At the centre of this site, a cysteine sits between two glycines in a loop, with aspartates and glutamates scattered around it. It belongs to an SMI1 / KNR4 family protein from Acetomicrobium, possibly just one domain of it.

Target sequence: MKWINFSSPITKDDVLFVEKETGLMLPEDYVVCVLQHNGGTPIPSGLPDIETEIDHLHSLNKEDEDFVLIYYRLFEKESNGLLFPFGSDGCGNYFCFLYKNKKDKNPTVVFYDHEVQRITFLALTFSDLLNSLVDE

Starting sequence of the 82-residue minibinder: RGRFRYSYVLDPNGKTRTLAIEYLAPEEEIYAKRFKRKVKYLIKKAKSLGYSVEVKKEKKEFEENGEKLVLRTAILHAKKIN

Predicted structure:
Amino acid sequence: MKWINFSSPITKDDVLFVEKETGLMLPEDYVVCVLQHNGGTPIPSGLPDIETEIDHLHSLNKEDEDFVLIYYRLFEKESNGLLFPFGSDGCGNYFCFLYKNKKDKNPTVVFYDHEVQRITFLALTFSDLLNSLVDE
Amino acid sequence: RGRFRYSYVLDPNGKTRTLAIEYLAPEEEIYAKRFKRKVKYLIKKAKSLGYSVEVKKEKKEFEENGEKLVLRTAILHAKKIN
């Protein structure tokens, strides 16, 4: 898997800040990824089963226009802070971690489609989502 | 910079939608493929929602600070199918 279009670099302190602000524990596989590929685009990027792609991951750098908390706050009230939009398809739809509660260490991956305002299950883990990407 | 910019225009009667996509990226084929893929997914999404789609594409090449850049633009005109 290859990554392009990186945002500003981040450190573990940026991850900790996001965890503190949300009260959520970010999955380790996602944290490892964004420490190397903050705001990146995976190649391949395709999810043909839902006819979309991962356009990019949101940035954990608070100075970036696509700072992840901007998107977190869009859904914070409705989801009781349990939906974490970590990526975008570039068309106003989001790839999210869905937590059972604030102490959940194993959120699932879901897709939010803004056109129909619906959540669809995608994968058990961030790594499983990435492993499902294809060049179609 | 390798990310898409989107502009969205609604027809006042709500039956048509126009989406303009701009993609400024280096010349390499990986970015051309990414643009083509994005347009393909947008067309598929619109059709699945009951729209017919007409697409107009443009490509402009230029150089900035010694780097060759390509601006790819697509305008998607979507009309609701009766």

All structures and outcomes here came from a predictive model, and real binding may differ. Each round made substitutions in the baseline, the best binder so far. At the outset, the model could not place the binder reliably on the target.

## Round 1: K38→Q and K40→R

In the variant with K38→Q and K40→R, predicted recognition of the target was poorer than in the baseline. The binder's helix lost one positive charge and kept another in a different form. Neither design docked convincingly, so no contacts explained the difference.

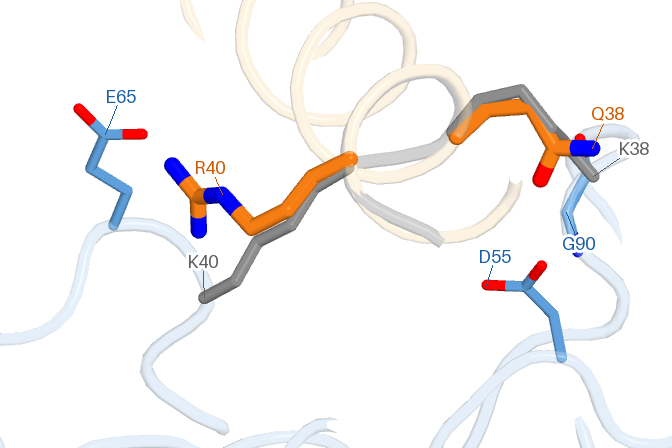
K38→Q and K40→R near target D55, E65 and G90, with the old binder overlaid on the new pose, old side chains in gray, new ones in orange and target residues in blue. These views use one predicted model apiece and draw its polar contacts as dashes; the text counts only contacts that most of the models share.

## Round 2: I30→W and R34→Q

Judged against the baseline, the modelled hold of the I30→W, R34→Q variant was looser. The helix gained a bulky aromatic ring and gave up a charge, but its placement remained uncertain and the cause unclear.

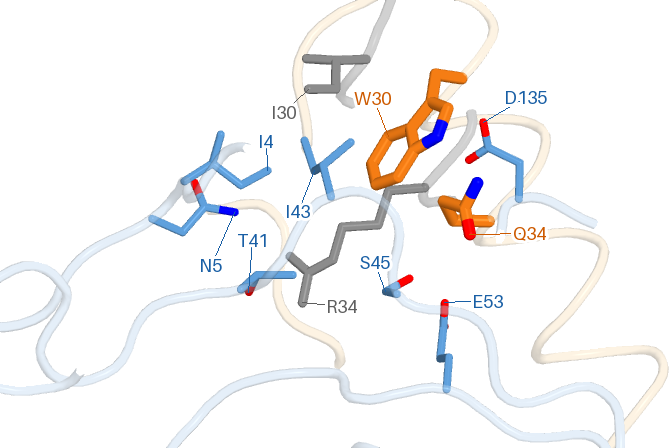
I30→W and R34→Q with target I4, I43, S45 and E53.

## Round 3: K38→R and L42→N

The K38→R, L42→N form was predicted to grip the target about as tightly as the baseline. It did settle into a defined pose. Binder R38 formed salt bridges with target E53 and D55 and hydrogen-bonded to the backbone of D89, while binder N42 only grazed target C91. This hinted that a positive side chain suited position 38, but the starting design remained the baseline.

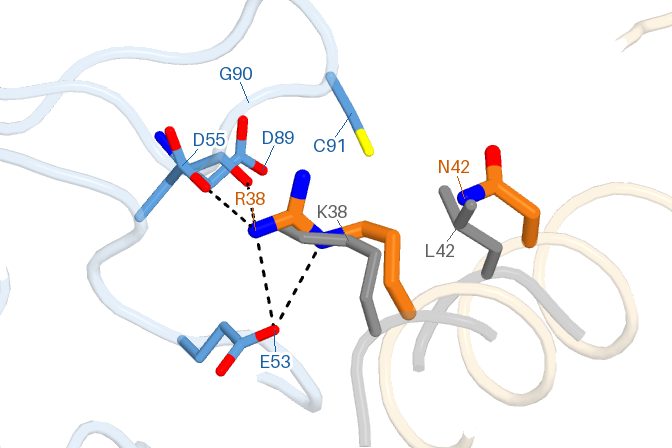
K38→R and L42→N with target E53, D55, D89 and C91.

## Round 4: R34→I and L42→M

Together, R34→I and L42→M decreased the binder's computed affinity. Both helix positions were now hydrophobic, and there was no dependable pose to show which mattered.

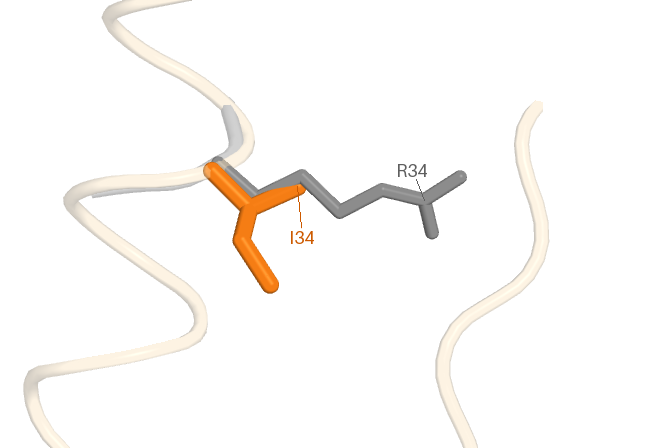
R34→I, with the old binder overlaid on the new pose and no target residue close enough to draw.

## Round 5: R3→E and R37→S

After R3→E and R37→S, the binder was expected to bind more loosely. One substitution reversed a charge in its opening loop, and the other removed one from its helix. That may have been unhelpful against an acidic target, though the pose was too uncertain to tell.

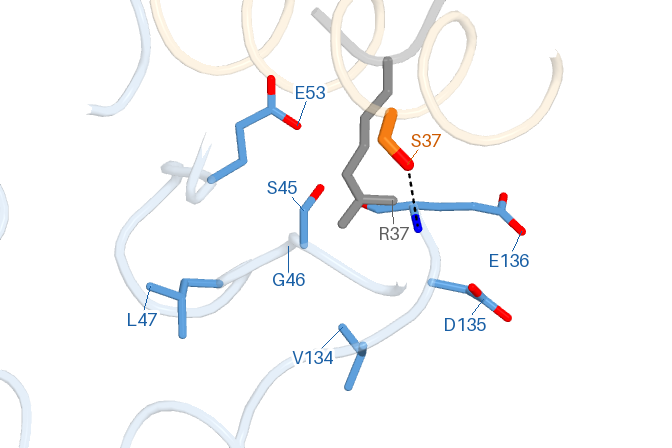
R37→S with target S45, E53 and E136.

## Round 6: Y8→K and Y23→R

With Y8→K and Y23→R, predicted binding was better, and the binder took up a well-defined position. K8, on its first strand, made a salt bridge with target E115 and a hydrogen bond with H114. R23, on its second strand, found no consistent partner.

The lysine offered the more direct explanation, although both substitutions added positive charge that could have complemented the acidic site. This variant became the baseline.

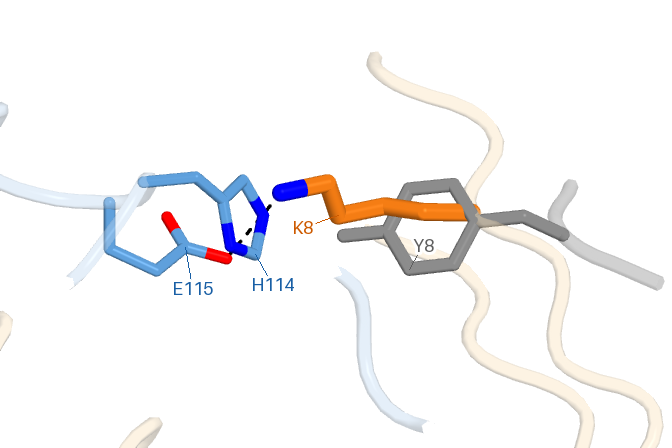
Y8→K with target H114 and E115.

## Round 7: R3→L and R37→L

In the R3→L, R37→L variant, modelled recognition was far poorer, and the defined pose disappeared. Binder R3 had formed a salt bridge with target D66, hydrogen-bonded to S7 and the backbone of G39, and rested against H56. Binder R37 had paired with target E53, hydrogen-bonded to S45 and leaned on E136. Leucine has neither a charge nor a side-chain hydrogen-bond donor, which probably accounted for the loss.

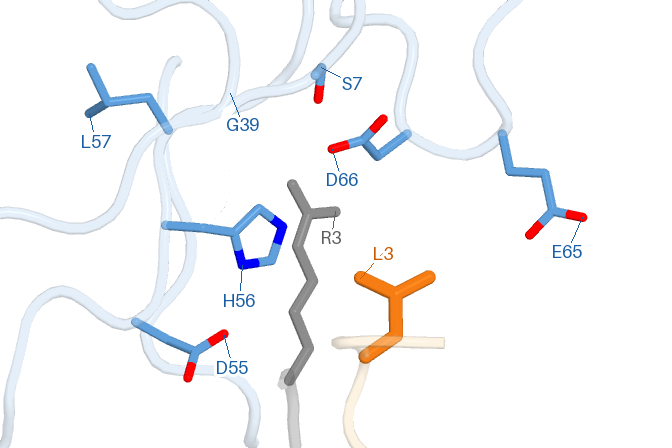
R3→L with target S7, G39, H56 and D66.

## Round 8: R34→V and R37→A

Against the baseline, R34→V with R37→A gave a much looser predicted hold. Binder R34 had made salt bridges to target E53 and D55, with R37 sharing E53 from the next helical turn. Valine and alanine were short and uncharged, and the binder no longer docked reliably, suggesting that this acidic patch needed long, positive partners.

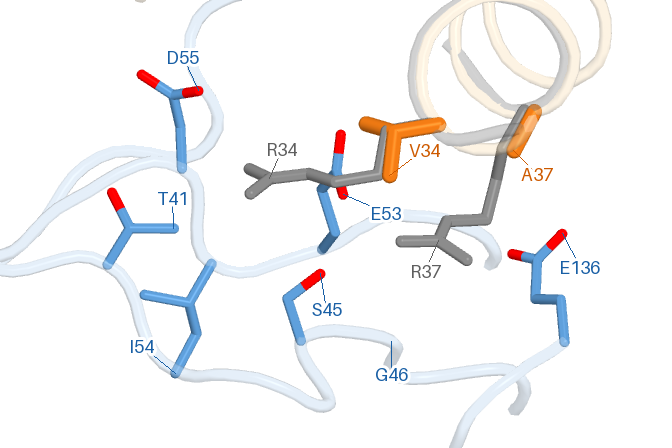
R34→V and R37→A overlaid on the earlier pose, with target S45, E53, D55 and E136.

## Round 9: R3→N and K44→Q

The R3→N, K44→Q form gripped far less tightly in the model, and its placement became uncertain. Asparagine can donate hydrogen bonds, but it lacked the reach and charge that had linked binder R3 to target D66. In the helix, glutamine removed the charge of K44, which had lain against target E51. Simply staying polar was apparently not enough for this pair.

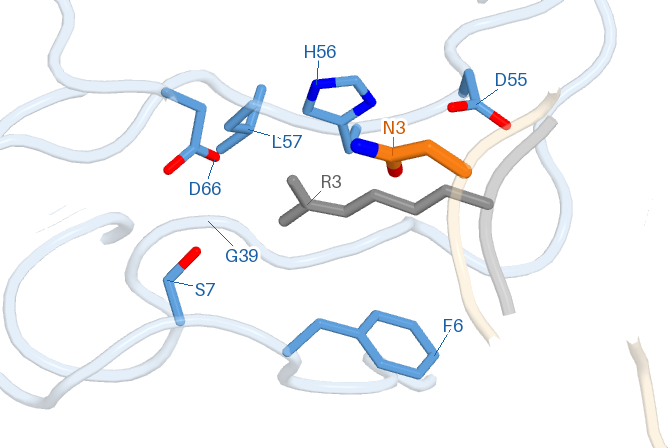
R3→N overlaid on the earlier pose, with target S7, G39, H56 and D66.

## Round 10: L42→I and K44→M

Within the binder, L42→I and K44→M sharply decreased predicted affinity, leaving no trustworthy pose. L42 had nestled against target C91, and K44 against E51. Isoleucine branches closer to the backbone and suits helices less well than leucine, while methionine keeps lysine's length without its charge. Either could have contributed, but those modest contacts did not clearly explain so large a drop.

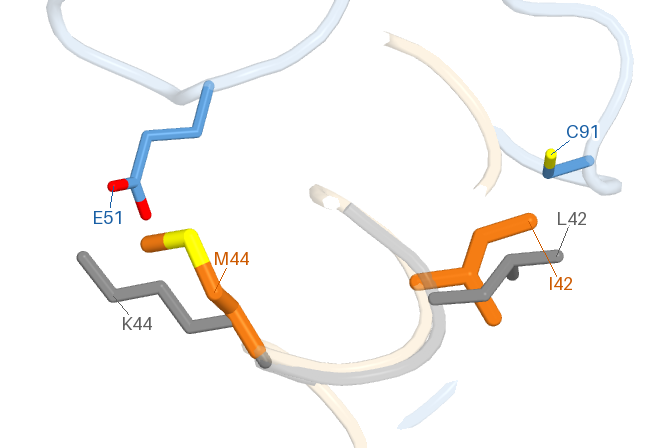
L42→I and K44→M overlaid on the earlier pose, with target E51 and C91.

## Round 11: K38→I and L49→M

After K38→I and L49→M, the binder was expected to bind far more loosely, and it lost its defined position. Binder K38 had lain along target E53 and C91, with a salt bridge to E53 and a hydrogen bond to the backbone of D89. Isoleucine could supply neither polar link. That looked more disruptive than swapping L49, beside target E115, for another hydrophobic residue, though the two were not separated.

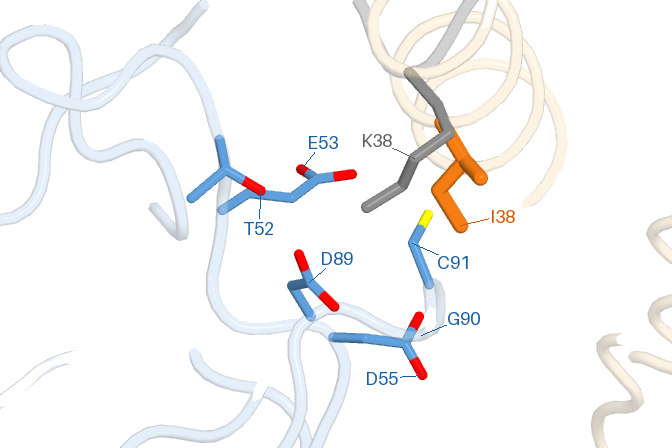
K38→I with target E53, D55, D89 and C91.

## Round 12: R3→A and Y31→K

With R3→A and Y31→K, computed binding was much poorer and the pose unresolved. Binder Y31 had only brushed target I4, whereas R3 had tied together target S7, G39, H56 and D66. Losing the arginine was the likelier cause. The new helix lysine preserved the net charge, suggesting that it mattered where a charge sat.

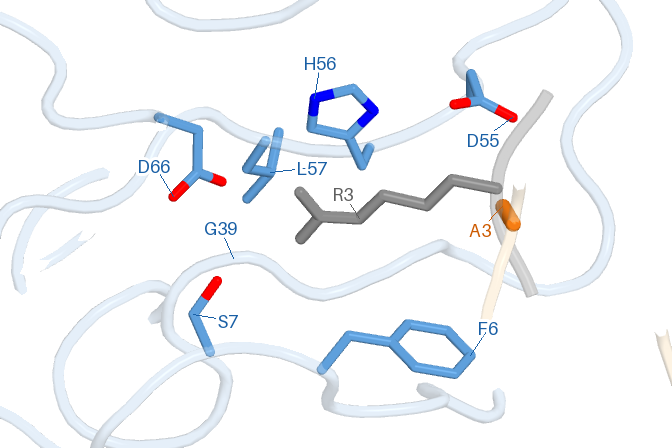
R3→A overlaid on the earlier pose, with target S7, G39, H56 and D66.

## Round 13: I30→F and K45→R

In the I30→F, K45→R variant, predicted recognition was greatly improved. Binder I30 had touched target I43, and the larger F30 covered both I43 and I4, a hydrophobic patch well suited to an aromatic ring. R45 kept the lysine's salt bridge with target D113 and its contact with E115.

Elsewhere, binder Y6 settled against target G92 and H114 and hydrogen-bonded to the histidine, while binder R37 lost its hydrogen bond to target S45. The broader packing plausibly drove the gain, but neither substitution was tested alone. Both entered the baseline.

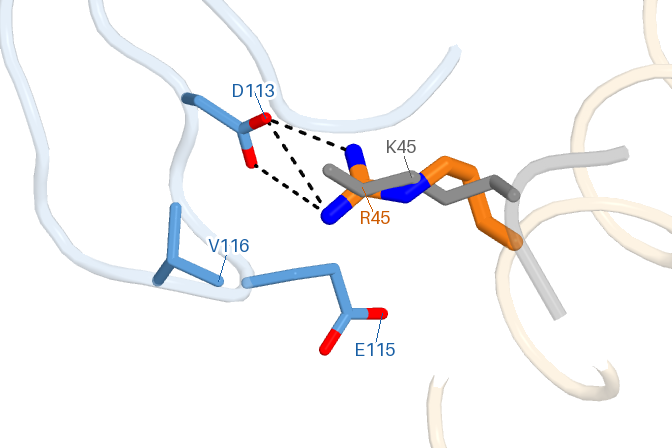
K45→R with target D113, E115 and V116.

## Round 14: K38→I and L42→F

Judged against this baseline, the K38→I, L42→F variant's modelled hold was far looser. Both new side chains touched target C91, but position 38 lost its salt bridges to target E53 and D55 and its hydrogen bond to the D89 backbone.

The binder shifted. Its R34 and R37 gained contacts with target D55 and E53 respectively, while its Y6 lost those with G92 and H114. Hydrophobic contact with the cysteine seemed a poor replacement for the lysine's polar network, though the bulkier F42 might also have forced the shift.

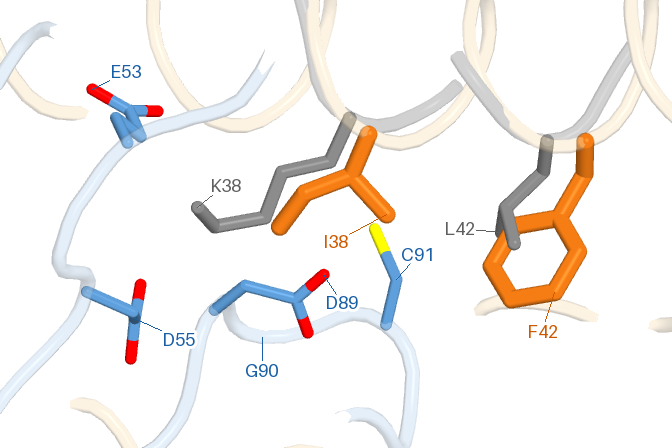
K38→I and L42→F with target E53, D55, D89 and C91.

## Round 15: F4→I and Y6→F

The F4→I, Y6→F form was predicted to grip much less tightly, and it could not be placed reliably. Binder F4 had rested on target G90, and Y6 on C91, G92 and H114. Phenylalanine kept the ring at position 6 but lacked the hydroxyl available to hydrogen-bond with H114. That was one plausible cost, and a branched isoleucine in the opening loop may have been another.

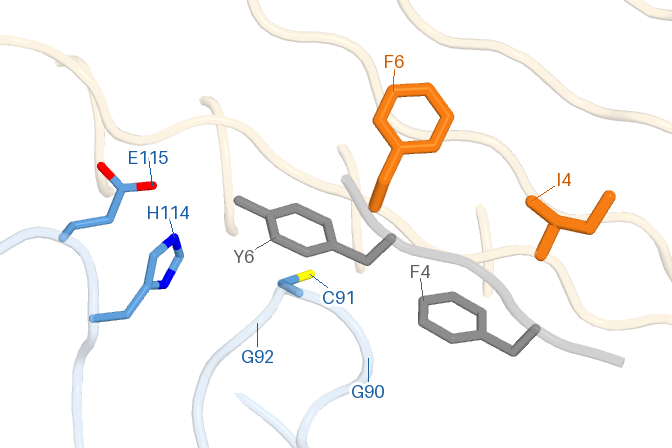
F4→I and Y6→F with target G90, C91, G92 and H114.

## Round 16: R34→E and K44→L

Together, R34→E and K44→L greatly decreased computed affinity, and the pose was lost. Binder R34 had hydrogen-bonded to target S45 and paired with E53 and D55, carboxylates that would be expected to repel a glutamate. Leucine also removed the salt bridge that binder K44 now made with target E51.

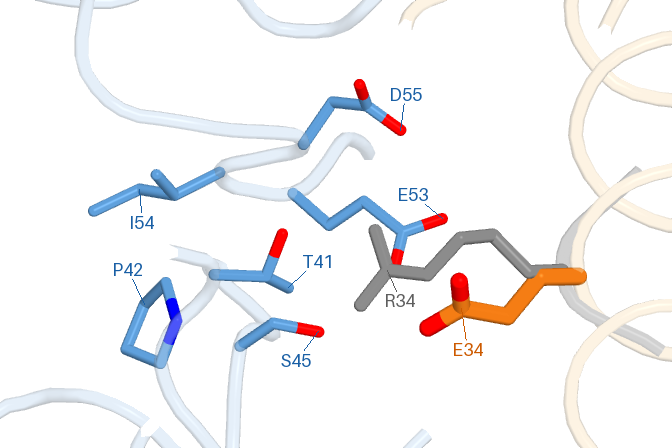
R34→E overlaid on the earlier pose, with target S45, E53 and D55.

## Round 17: F4→D and R37→P

After F4→D and R37→P, the binder was expected to bind far more loosely and had no settled position. Aspartate put a negative charge where F4 had met target G90, close to acidic D55. Proline removed binder R37's salt bridge with target E53 and its contact with E136, and may also have kinked the helix.

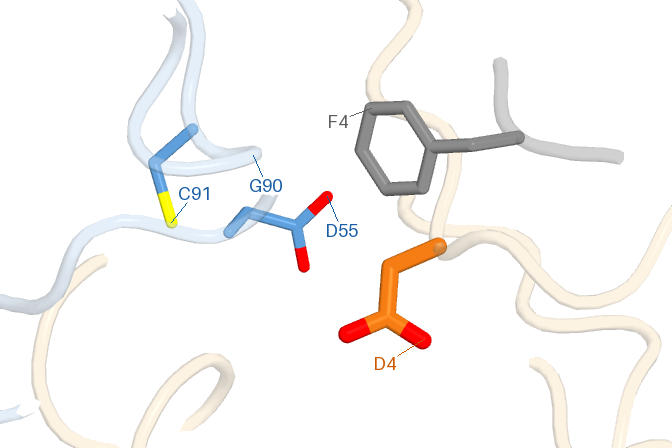
F4→D with target D55, G90 and C91.

## Round 18: F4→P and S7→R

With F4→P and S7→R, predicted binding was better. Binder P4 kept the contact with target G90 and added one with D55. R7, like the serine before it, had no lasting partner, but binder R5 gained a salt bridge with target E65.

Proline's rigid ring may have shaped the opening loop in a way that isoleucine and aspartate could not, while R7 may have added general electrostatic attraction. Both were carried forward.

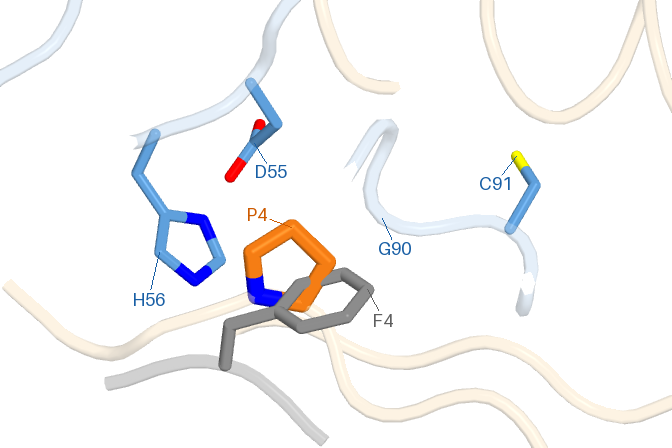
F4→P with target D55, H56, G90 and C91.

## Round 19: R34→N and K38→Q

In the R34→N, K38→Q variant, modelled recognition was far poorer, with no reliable pose. Binder R34 had engaged target S45 and E53, while K38 had reached E53, D55, C91 and the D89 backbone. The neutral amides could still form hydrogen bonds but not salt bridges, again pointing to the importance of charge here.

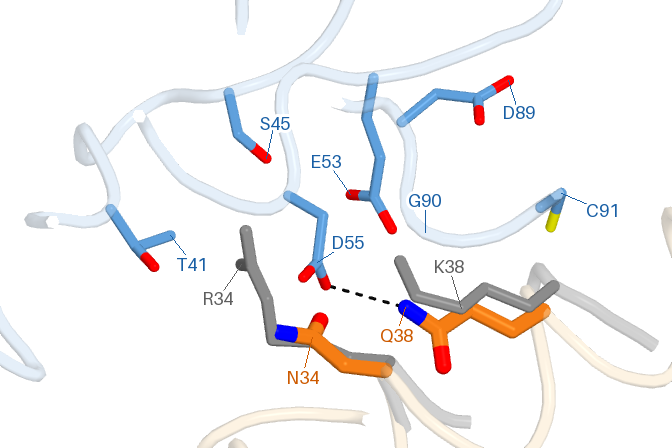
R34→N and K38→Q with target S45, E53, D55 and D89.

## What the target asked for

The best design came from round 18 and carried F4→P, S7→R, Y8→K, Y23→R, I30→F and K45→R. It had a confidently modelled interface and far better predicted binding than the start.

Final sequence: RGRPRYRKVLDPNGKTRTLAIERLAPEEEFYAKRFKRKVKYLIKRAKSLGYSVEVKKEKKEFEENGEKLVLRTAILHAKKIN

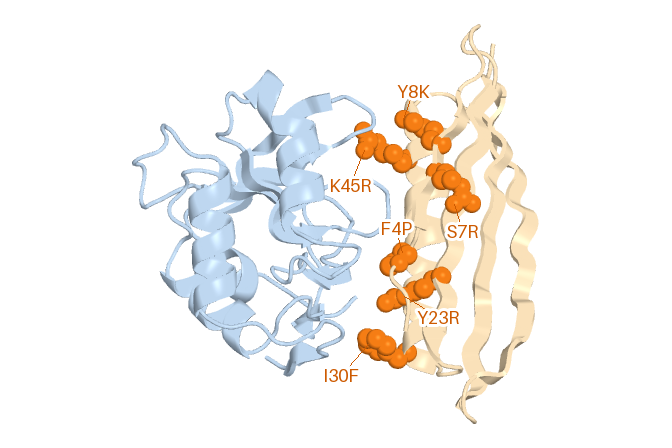
The final complex, with the target in pale blue, the binder in pale orange and side chains that differ from the start as orange spheres.

The predictions favored long, positive side chains facing the target's carboxylates. On the binder's helix, R34, R37 and K38 surrounded target E53, with K38 also reaching D55 and the D89 backbone. Binder K44 paired with target E51, and R45 with D113. From the loop and strands, binder R3 met target D66, R5 met E65, K8 and R17 met E115, and R23 ultimately reached D55.

Among these charges, the model favored close-fitting rings and hydrophobic side chains. Binder F30 covered target I4 and I43, P4 lay against D55 and G90, and Y6, Y41 and L42 gathered around C91. The tyrosines added hydrogen bonds, Y6 to target H114 and Y41 to N93.

The predictions argued most consistently against removing the positive charge at binder positions 3, 34, 37, 38 or 44, whether for a hydrophobic, neutral polar or acidic residue. Because substitutions always came in pairs, that recurring pattern was firmer evidence than the apparent effect of any single one.